# Side-chain edits in a minibinder against a Bacteroidota head decoration protein

This site on the Bacteroidota head decoration protein poses a mixed chemical problem. Its strands and loops present aliphatic side chains beside charged residues and backbone groups, so a binder that covers the nonpolar surface must also accommodate polar atoms that would otherwise bond to water. All structures and binding effects here are computed predictions, not measurements.

Target sequence: MQNFRESDAAAEKVAFATKLEDITGGVTVAVADFTDGAVIPAGSVIGKDGNGLYHVLKTAKLHTAATNSATDYLVLKGHGFKTGDFIAALTGAKAYAITAINTSNANYDTISVGTTLGVAIAQYAGIFQAAAEAASNTSAFKVTPLAVTGHSMELKSGETNVVDAWLRATLIEANVPVTTAQLKAALPQVLWV

Starting 63-residue minibinder: SALEAERERVHAEARRILQKYFDAGYYSEEALQANMPPEERERFLELVERYSELNRLIREAAQ

Predicted structure:
């Protein structure tokens, strides 16, 4: 073997087992959704807006399981959420705006909402960015899923941010941002292992 | 449905193949490519193609 044997943590960094079909020429990713210099992990779910610009659907996996009455969600770092973003646990359910994000703990961020999402969420399951507030069980993805990104990238405002995008691929679920069965089902050409 | 049942079987087999390499400590794309025998890699890719086709068929059947 060329490298020292990697730990189980290194296995969590491998995003793709296969890359089968891309979008020719890659896609331009919107930067305005994130803080300048944000790093978008490989395997991030993307889709087009009404003008053909691609956006990353923000997701966060839970560090700690949440009950169906929780208003604080302890999530793995690197999620890219900002106060005011809407979050949901399921489509067709509740979605509410983030009121605060506490980053002081080294192992997780705490994402707070004013009203519970009303859904128990297991550890390493998660949330996604919702299109709007949904008090009446109308939550939807902010971004309609179309593809996954092929590499980790740092987003730079004032520049064109192009990434390879994969329509057909095999992704290692534990190592990529995907969070829900509904999100996985929305990308039927992706095999999640 | 029969399509959904086949999809679950195909998914499980594809995952089983990969898990063998993860259990052996092969976690990088390079390590997987270097250590998966050609006949098993061909089998894995056939499962991936079938999985994609089953999802297409299931989606079309629901429309």
């Amino acid at each position: 073997m060329q490298n020292f044997r990697e730990s189980d943590a290194a296995a969590e960094k491998v995003a793709f087992a296969t890359k089968l079909e891309d979008i020719t020429g890659g896609v331009t990713v919107a930067v305005a959704d994130f803080t300048d210099g944000a790093v978008i992990p490989a395997g991030s779910v993307i889709g087009k807006d009404g003008n053909g610009l691609y956006h990353v659907l923000k997701t966060a996996k839970l560090h700690t399981a949440a009950t169906n009455s929780a208003t604080d969600y302890l999530v793995l770092k690197g999620h890219g959420f900002k106060t005011g973003d809407f979050i949901a646990a399921l489509t067709g359910a509740k979605a509410y705006a983030i009121t605060a994000i506490n980053t002081s703990n080294a192992n997780y961020d705490t994402i707070s909402v004013g009203t519970t999402l009303g859904v128990a969420i297991a550890q390493y399951a998660g949330i996604f960015q919702a299109a709007a507030e949904a008090a009446s069980n109308t939550s939807a993805f902010k971004v309609t899923p179309l593809a996954v990104t092929g590499h980790s990238m740092e987003l730079k405002s004032g520049e064109t941010n192009v990434v390879d995008a994969w329509l057909r691929a095999t992704l290692i679920e534990a190592n990529v941002p995907v969070t829900t069965a509904q999100l996985k089902a929305a990308l039927p050409q992706v095999l999640w292992v | 449905s029969a399509l959904e049942a086949e999809r679950e079987r195909v998914h499980a087999e594809a995952r089983r193949i990969l898990q063998k390499y993860f259990d052996a400590g092969y976690y990088s794309e390079e390590a997987l490519q270097a250590n998966m025998p050609p006949e098993e890699r061909e089998r894995f890719l056939e499962l991936v193609e079938r999985y994609s086709e089953l999802n297409r068929l299931i989606r079309e059947a629901a429309q």

Target residues are labelled as such, and all others belong to the binder. Each round edits the parent, the best design so far.

## Round 1: R15K/Y51L

R15K/Y51L is a predicted loss. In the parent, R15 on helix 1 hydrogen-bonds to the backbone of target W192 and contacts target V193, while Y51 on helix 3 rests against target L191. The variant cannot be placed reliably, and neither edit can be singled out.

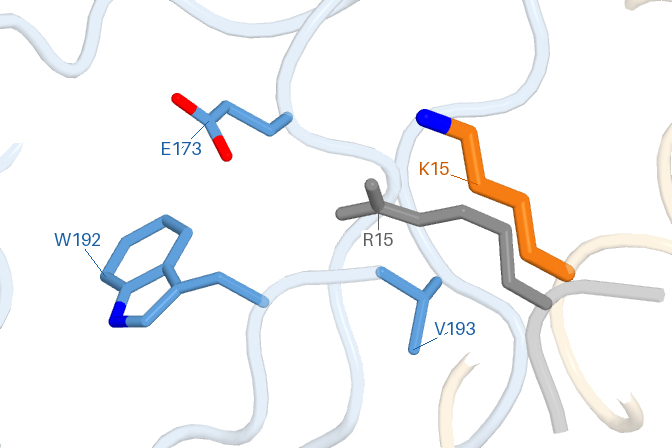
R15K near target E173, W192 and V193, with the old side chain gray, the new one orange and target residues blue. Throughout, dashed lines are the polar contacts of just the one model drawn; only those that persist from model to model count as bonds in the text.

## Round 2: Y51M

Y51M alone ranks lower than the parent. Its position on the target becomes uncertain, suggesting that a flexible methionine cannot replace the broad tyrosine ring against target L191.

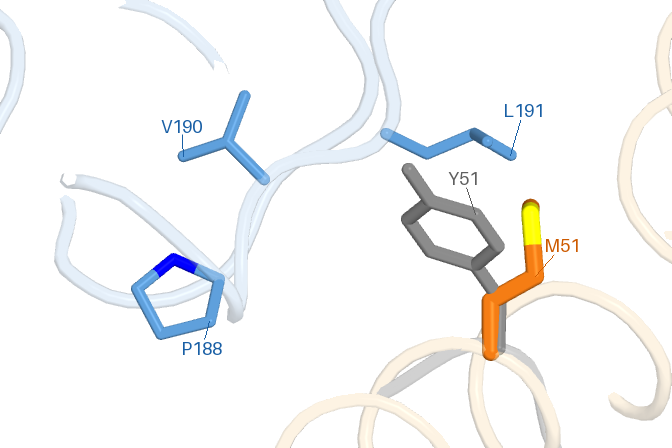
Y51M laid onto the parent's pose, with target P188, V190 and L191.

## Round 3: H11K/S52G

H11K/S52G leaves predicted binding essentially unchanged and is not kept. On helix 1, K11 reproduces the histidine's contact with target L191 and its hydrogen bond to the backbone of target W192. S52 on helix 3 only grazes the target, so glycine may have little to forfeit.

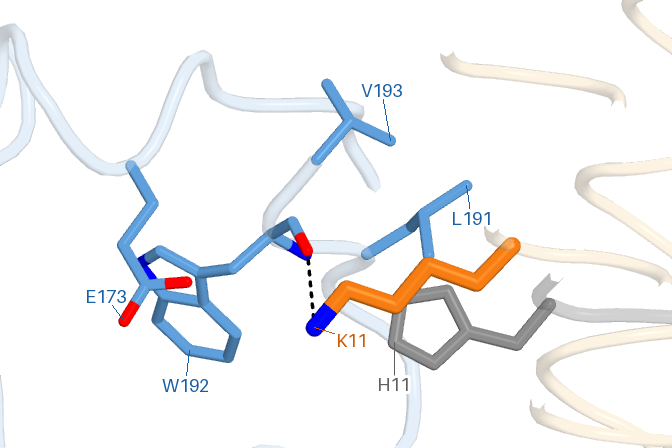
H11K with target E173, L191, W192 and V193.

## Round 4: N55T

N55T ranks about level with the parent, which stays. Both side chains at this helix 3 position touch target loop residue P188 and hydrogen-bond to its backbone, so the hydroxyl apparently substitutes for the amide.

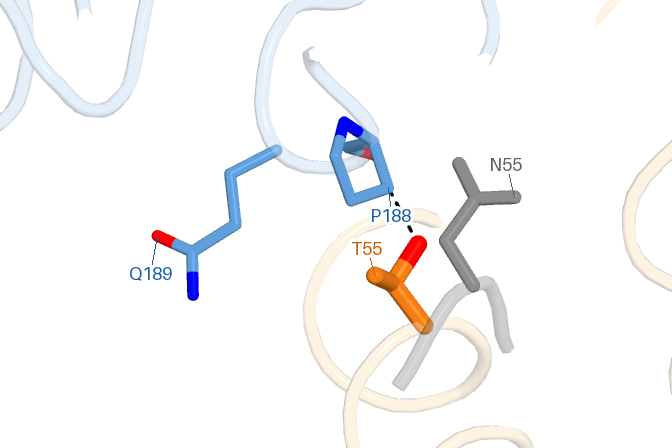
N55T with target P188 and Q189.

## Round 5: F44E/N55S

F44E/N55S is predicted to impair binding. No dependable arrangement of the complex emerges. F44 on helix 3 lies against target T18 and T170 in the parent, and burying a carboxylate there is plausibly costly, although the shorter S55 may contribute.

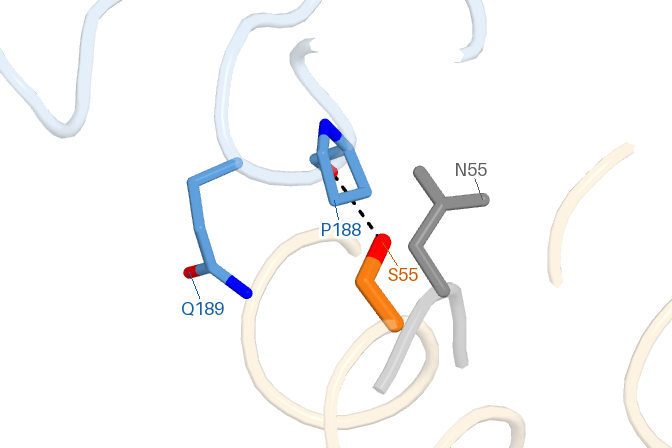
N55S with target P188 and Q189.

## Round 6: F22L/N55Q

F22L/N55Q gives a large predicted gain and becomes the parent. L22 on helix 1 still meets target I172, and Q55 retains the contact and backbone hydrogen bond with target P188.

The binder shifts, however. L18 reaches target I172, R15 bonds to the backbone of target V193, and loop residue Y27 pairs its backbone with that of target V14. A smaller hydrophobe and a longer amide may together allow better seating, but their contributions are not separated.

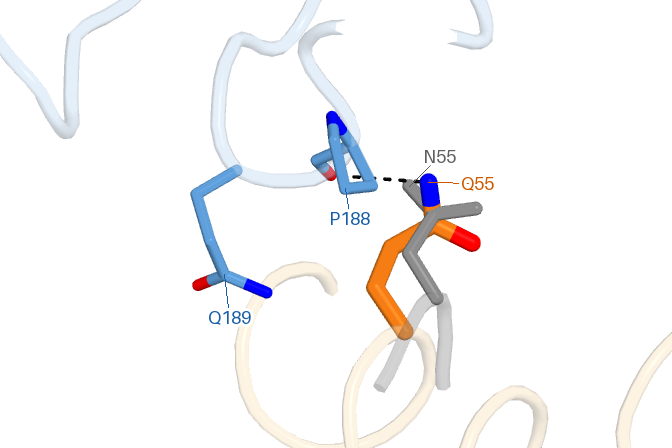
N55Q with target P188 and Q189.

## Round 7: E49D

Predicted affinity increases with E49D, which is carried forward. This helix 3 acid keeps its salt bridge to target R168, while R15 loses its bond to the backbone of target V193. The shorter side chain may sacrifice less flexibility on pairing, but the contacts do not explain the gain.

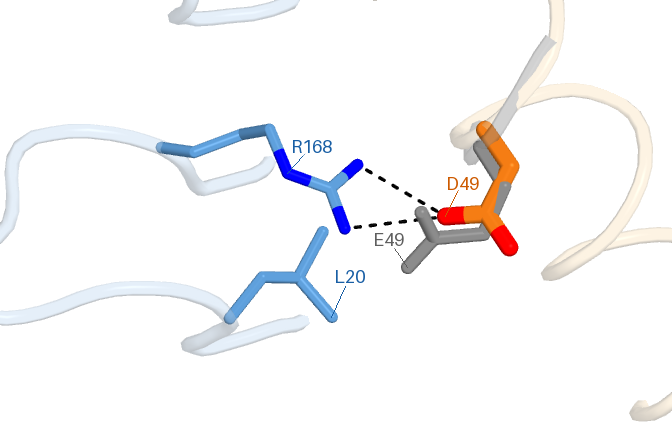
E49D with target L20 and R168.

## Round 8: A14L/S52F

The A14L/S52F variant is expected to be a weaker binder. L14 on helix 1 engages target L191, which alanine hardly reaches. F52 trades the hydrogen bond that serine now makes to target R168 for contact with target R168, Q189, V190 and L191.

Other contacts form, but H11 leaves target L191, and R15 and Q55 lose their bonds to the backbones of target W192 and P188, respectively. The combined bulk may displace these neighbors.

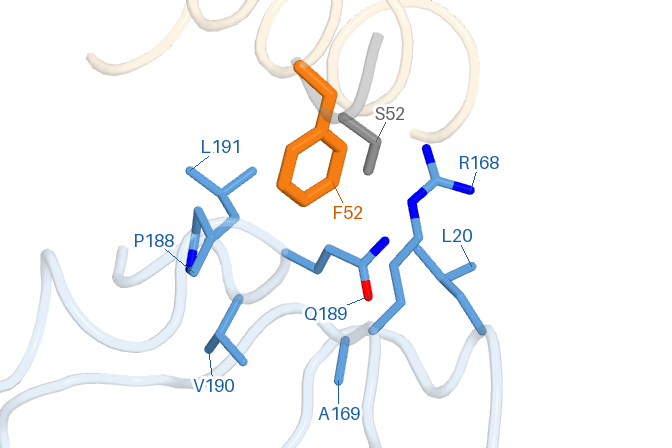
S52F with target L20, R168, A169 and P188 through L191.

## Round 9: R15L/Y27H

R15L/Y27H ranks lower. H27 preserves the backbone pairing with target V14, which needs no side-chain atoms. L15 still touches target V193 but cannot hydrogen-bond to target W192, a plausible cause that this paired change does not isolate.

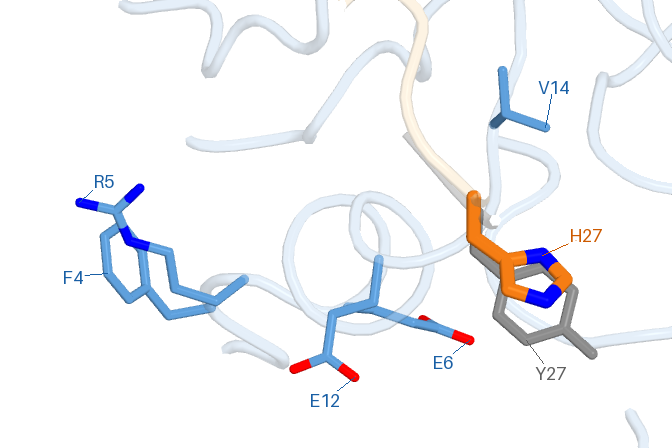
Y27H with target F4, R5, E6, E12 and V14.

## Round 10: H11K/Y51M

H11K/Y51M brings a large predicted loss. Both original residues contact target L191, and without them the binder has no well-defined placement. Rounds 2 and 3 point toward the missing tyrosine, though they involve a different parent.

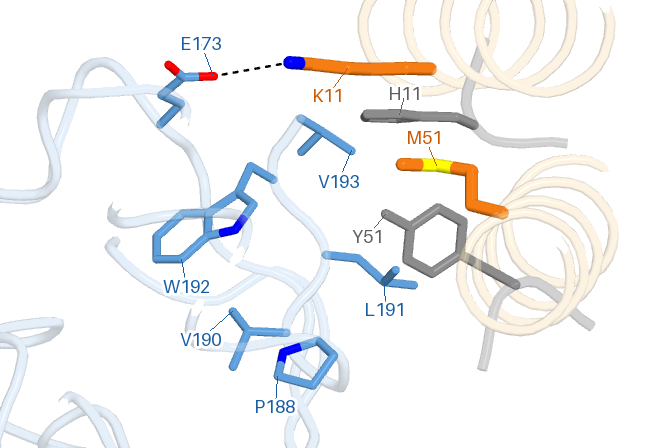
H11K/Y51M with target E173, P188 and V190 through V193.

## Round 11: S52F

With S52F alone, predicted affinity decreases. The ring spreads across target L20, R168, Q189, V190 and L191, but target R168 loses both the serine hydrogen bond and its salt bridge with D49. The bridge from E29 to target K19 also disappears, as does Q55's packing against target P188. In this setting, the added surface apparently fails to repay those losses.

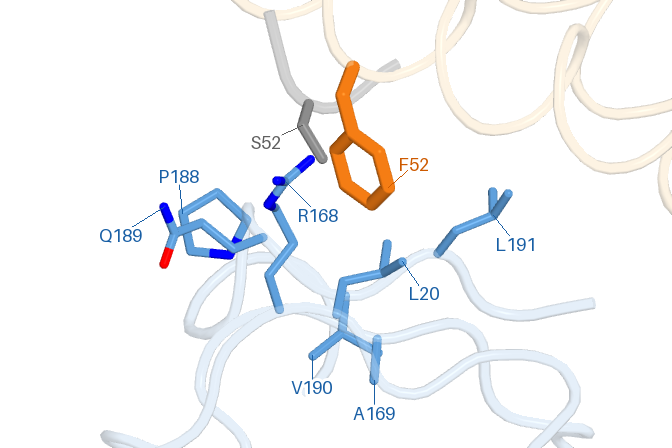
S52F with target L20, R168, A169 and P188 through L191.

## Round 12: L32Y/F44R

L32Y/F44R ranks far lower. In the parent, L32 on helix 2 contacts target V14, and F44 covers target A17 and T18. The variant's binding mode is unresolved. As in round 5, a charge at position 44 may suit this surface poorly, but the larger Y32 could also interfere.

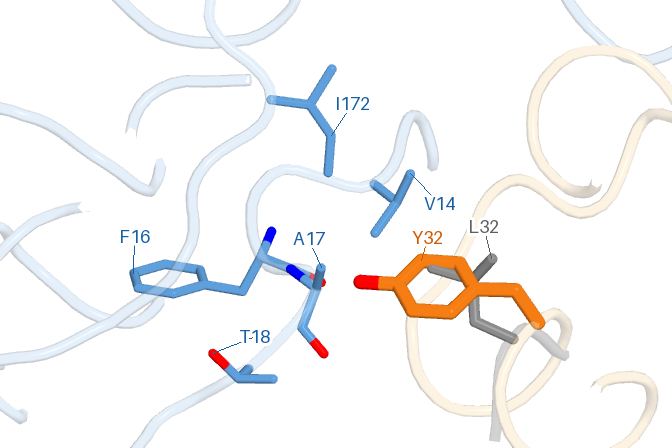
L32Y laid onto the parent's pose, with target V14, F16, A17, T18 and I172.

## Round 13: R15F

R15F is predicted to impair binding. Phenylalanine maintains contact with target V193 but offers no donor to the backbone of target W192, suggesting that nonpolar contact is only part of arginine's contribution.

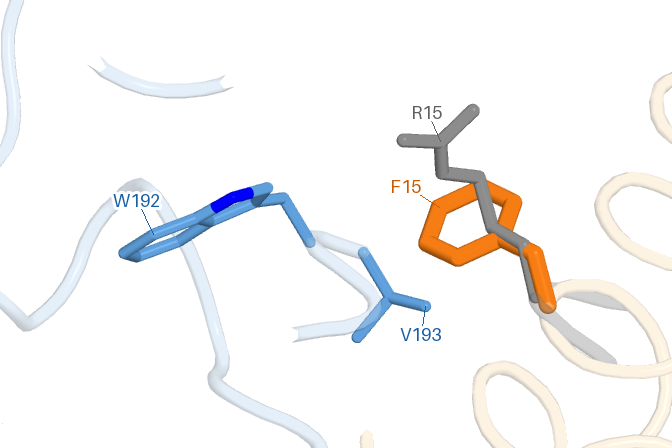
R15F with target W192 and V193.

## Round 14: R15M

A predicted loss follows R15M. Methionine resembles arginine's flexible stem and still meets target V193, and L32 gains contact with target A17. The bond to target W192 is again absent, strengthening the inference that arginine's polar tip matters.

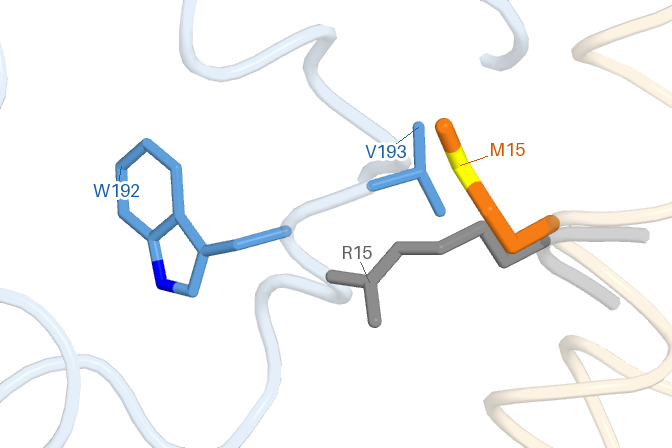
R15M with target W192 and V193.

## Round 15: E29K/S52F

E29K/S52F is predicted to improve binding and becomes the parent. On helix 2, K29 gives up glutamate's contact with target F16 and salt bridge to target K19, and only brushes target E12 and V14. F52 exchanges serine's hydrogen bond for packing against target L20, R168 and L191.

The binder repositions. R15 forms a salt bridge with target E173, Y27 meets target K13, and F44 reaches target V193. Meanwhile L18, L32 and F44 release target A17, V14 and T18, respectively.

Because S52F alone ranks below the same parent, E29K makes the difference when F52 is present. Releasing target K19 may permit a pose that accommodates the ring, although E29K by itself is untested.

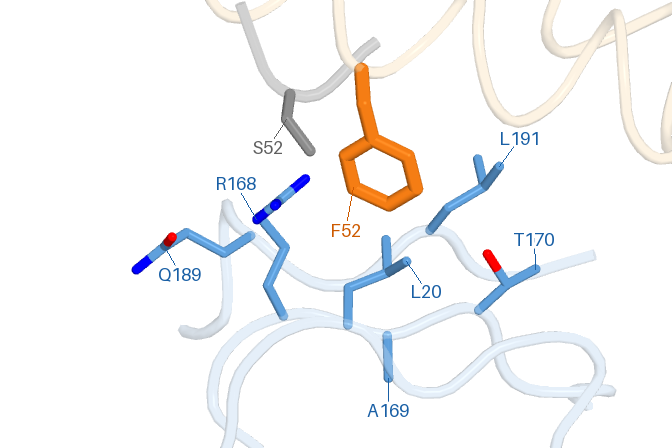
S52F with target L20, R168, A169, T170, Q189 and L191.

## Round 16: L22G/V48E

Predicted affinity decreases sharply with L22G/V48E. G22 makes a backbone hydrogen bond to target N175 but no longer covers target I172. On helix 3, valine's contacts with target T170 and L191 give way to a glutamate that bonds to target T18 and T170 and lies against target T18, L20 and L191.

The pose shifts, Y26 replaces Y27 as the backbone partner of target V14, and F44 leaves target V193. The new hydrogen bonds probably cannot offset lost hydrophobic contact and a charge held beside leucines.

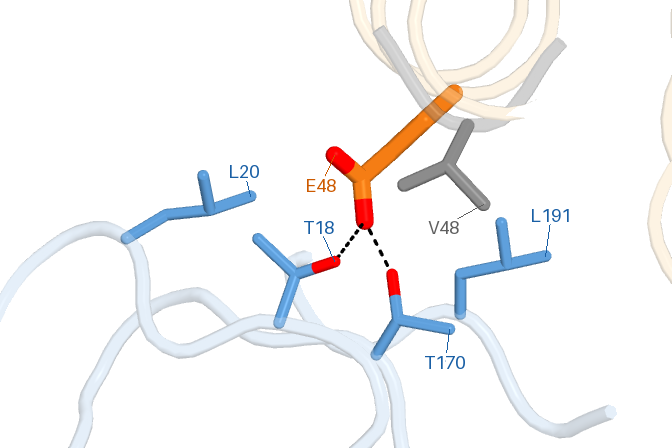
V48E with target T18, L20, T170 and L191.

## Round 17: F52G/Q55N

F52G/Q55N is expected to yield a much weaker binder. It removes the ring spanning target L20, R168 and L191 and shortens the amide that reaches target P188, leaving no trustworthy model of the complex. Both replacements are tolerated in round 3, so the present pose may depend more on the larger side chains.

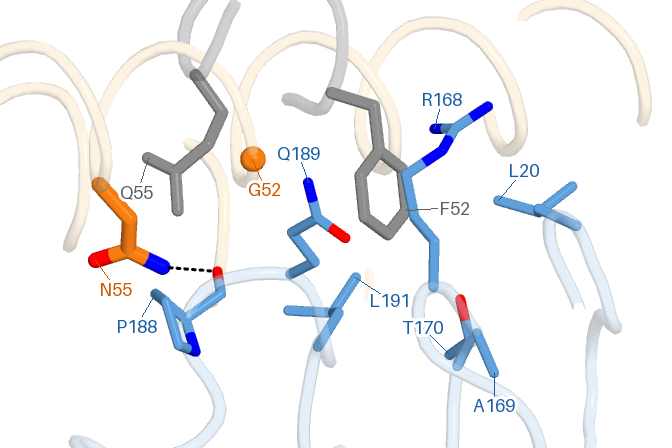
F52G/Q55N with target L20, R168 through T170, P188, Q189 and L191.

## The F22L/E29K/E49D/S52F/N55Q design

The best design comes from round 15 and includes the edits of rounds 6 and 7. It ranks far higher than the start, and its interface is predicted with confidence.

Final sequence: SALEAERERVHAEARRILQKYLDAGYYSKEALQANMPPEERERFLELVDRYFELQRLIREAAQ

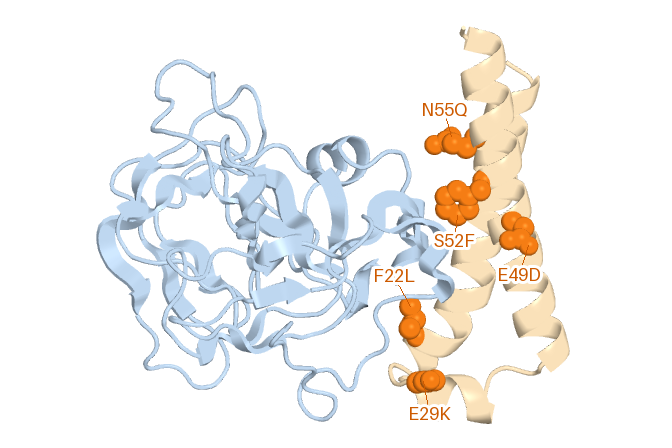
The final complex, with the target pale blue, the binder pale orange and side chains that differ from the start as orange spheres.

## What this target wants from a binder

The predictions favor hydrophobic cover over the target's strands. Aliphatic L18 and L22 meet target I172, aromatic F44 spans target A17 and V193, and V48, Y51 and F52 gather around target L191. The ring at position 52 is favored only alongside K29.

Around this core, they favor hydrogen bonds to the target backbone: H11 and R15 to target W192, Q55 to target P188, and the Y27 main chain to target V14. Arginine at position 15 also pairs with target E173, and aspartate is preferred to glutamate at position 49.

The predictions argue against nonpolar replacements for R15 and against methionine at position 51. Less directly, from paired edits, they disfavor lysine at 15, leucine at 51, charges at 44 or 48, and glycine in place of L22 or F52.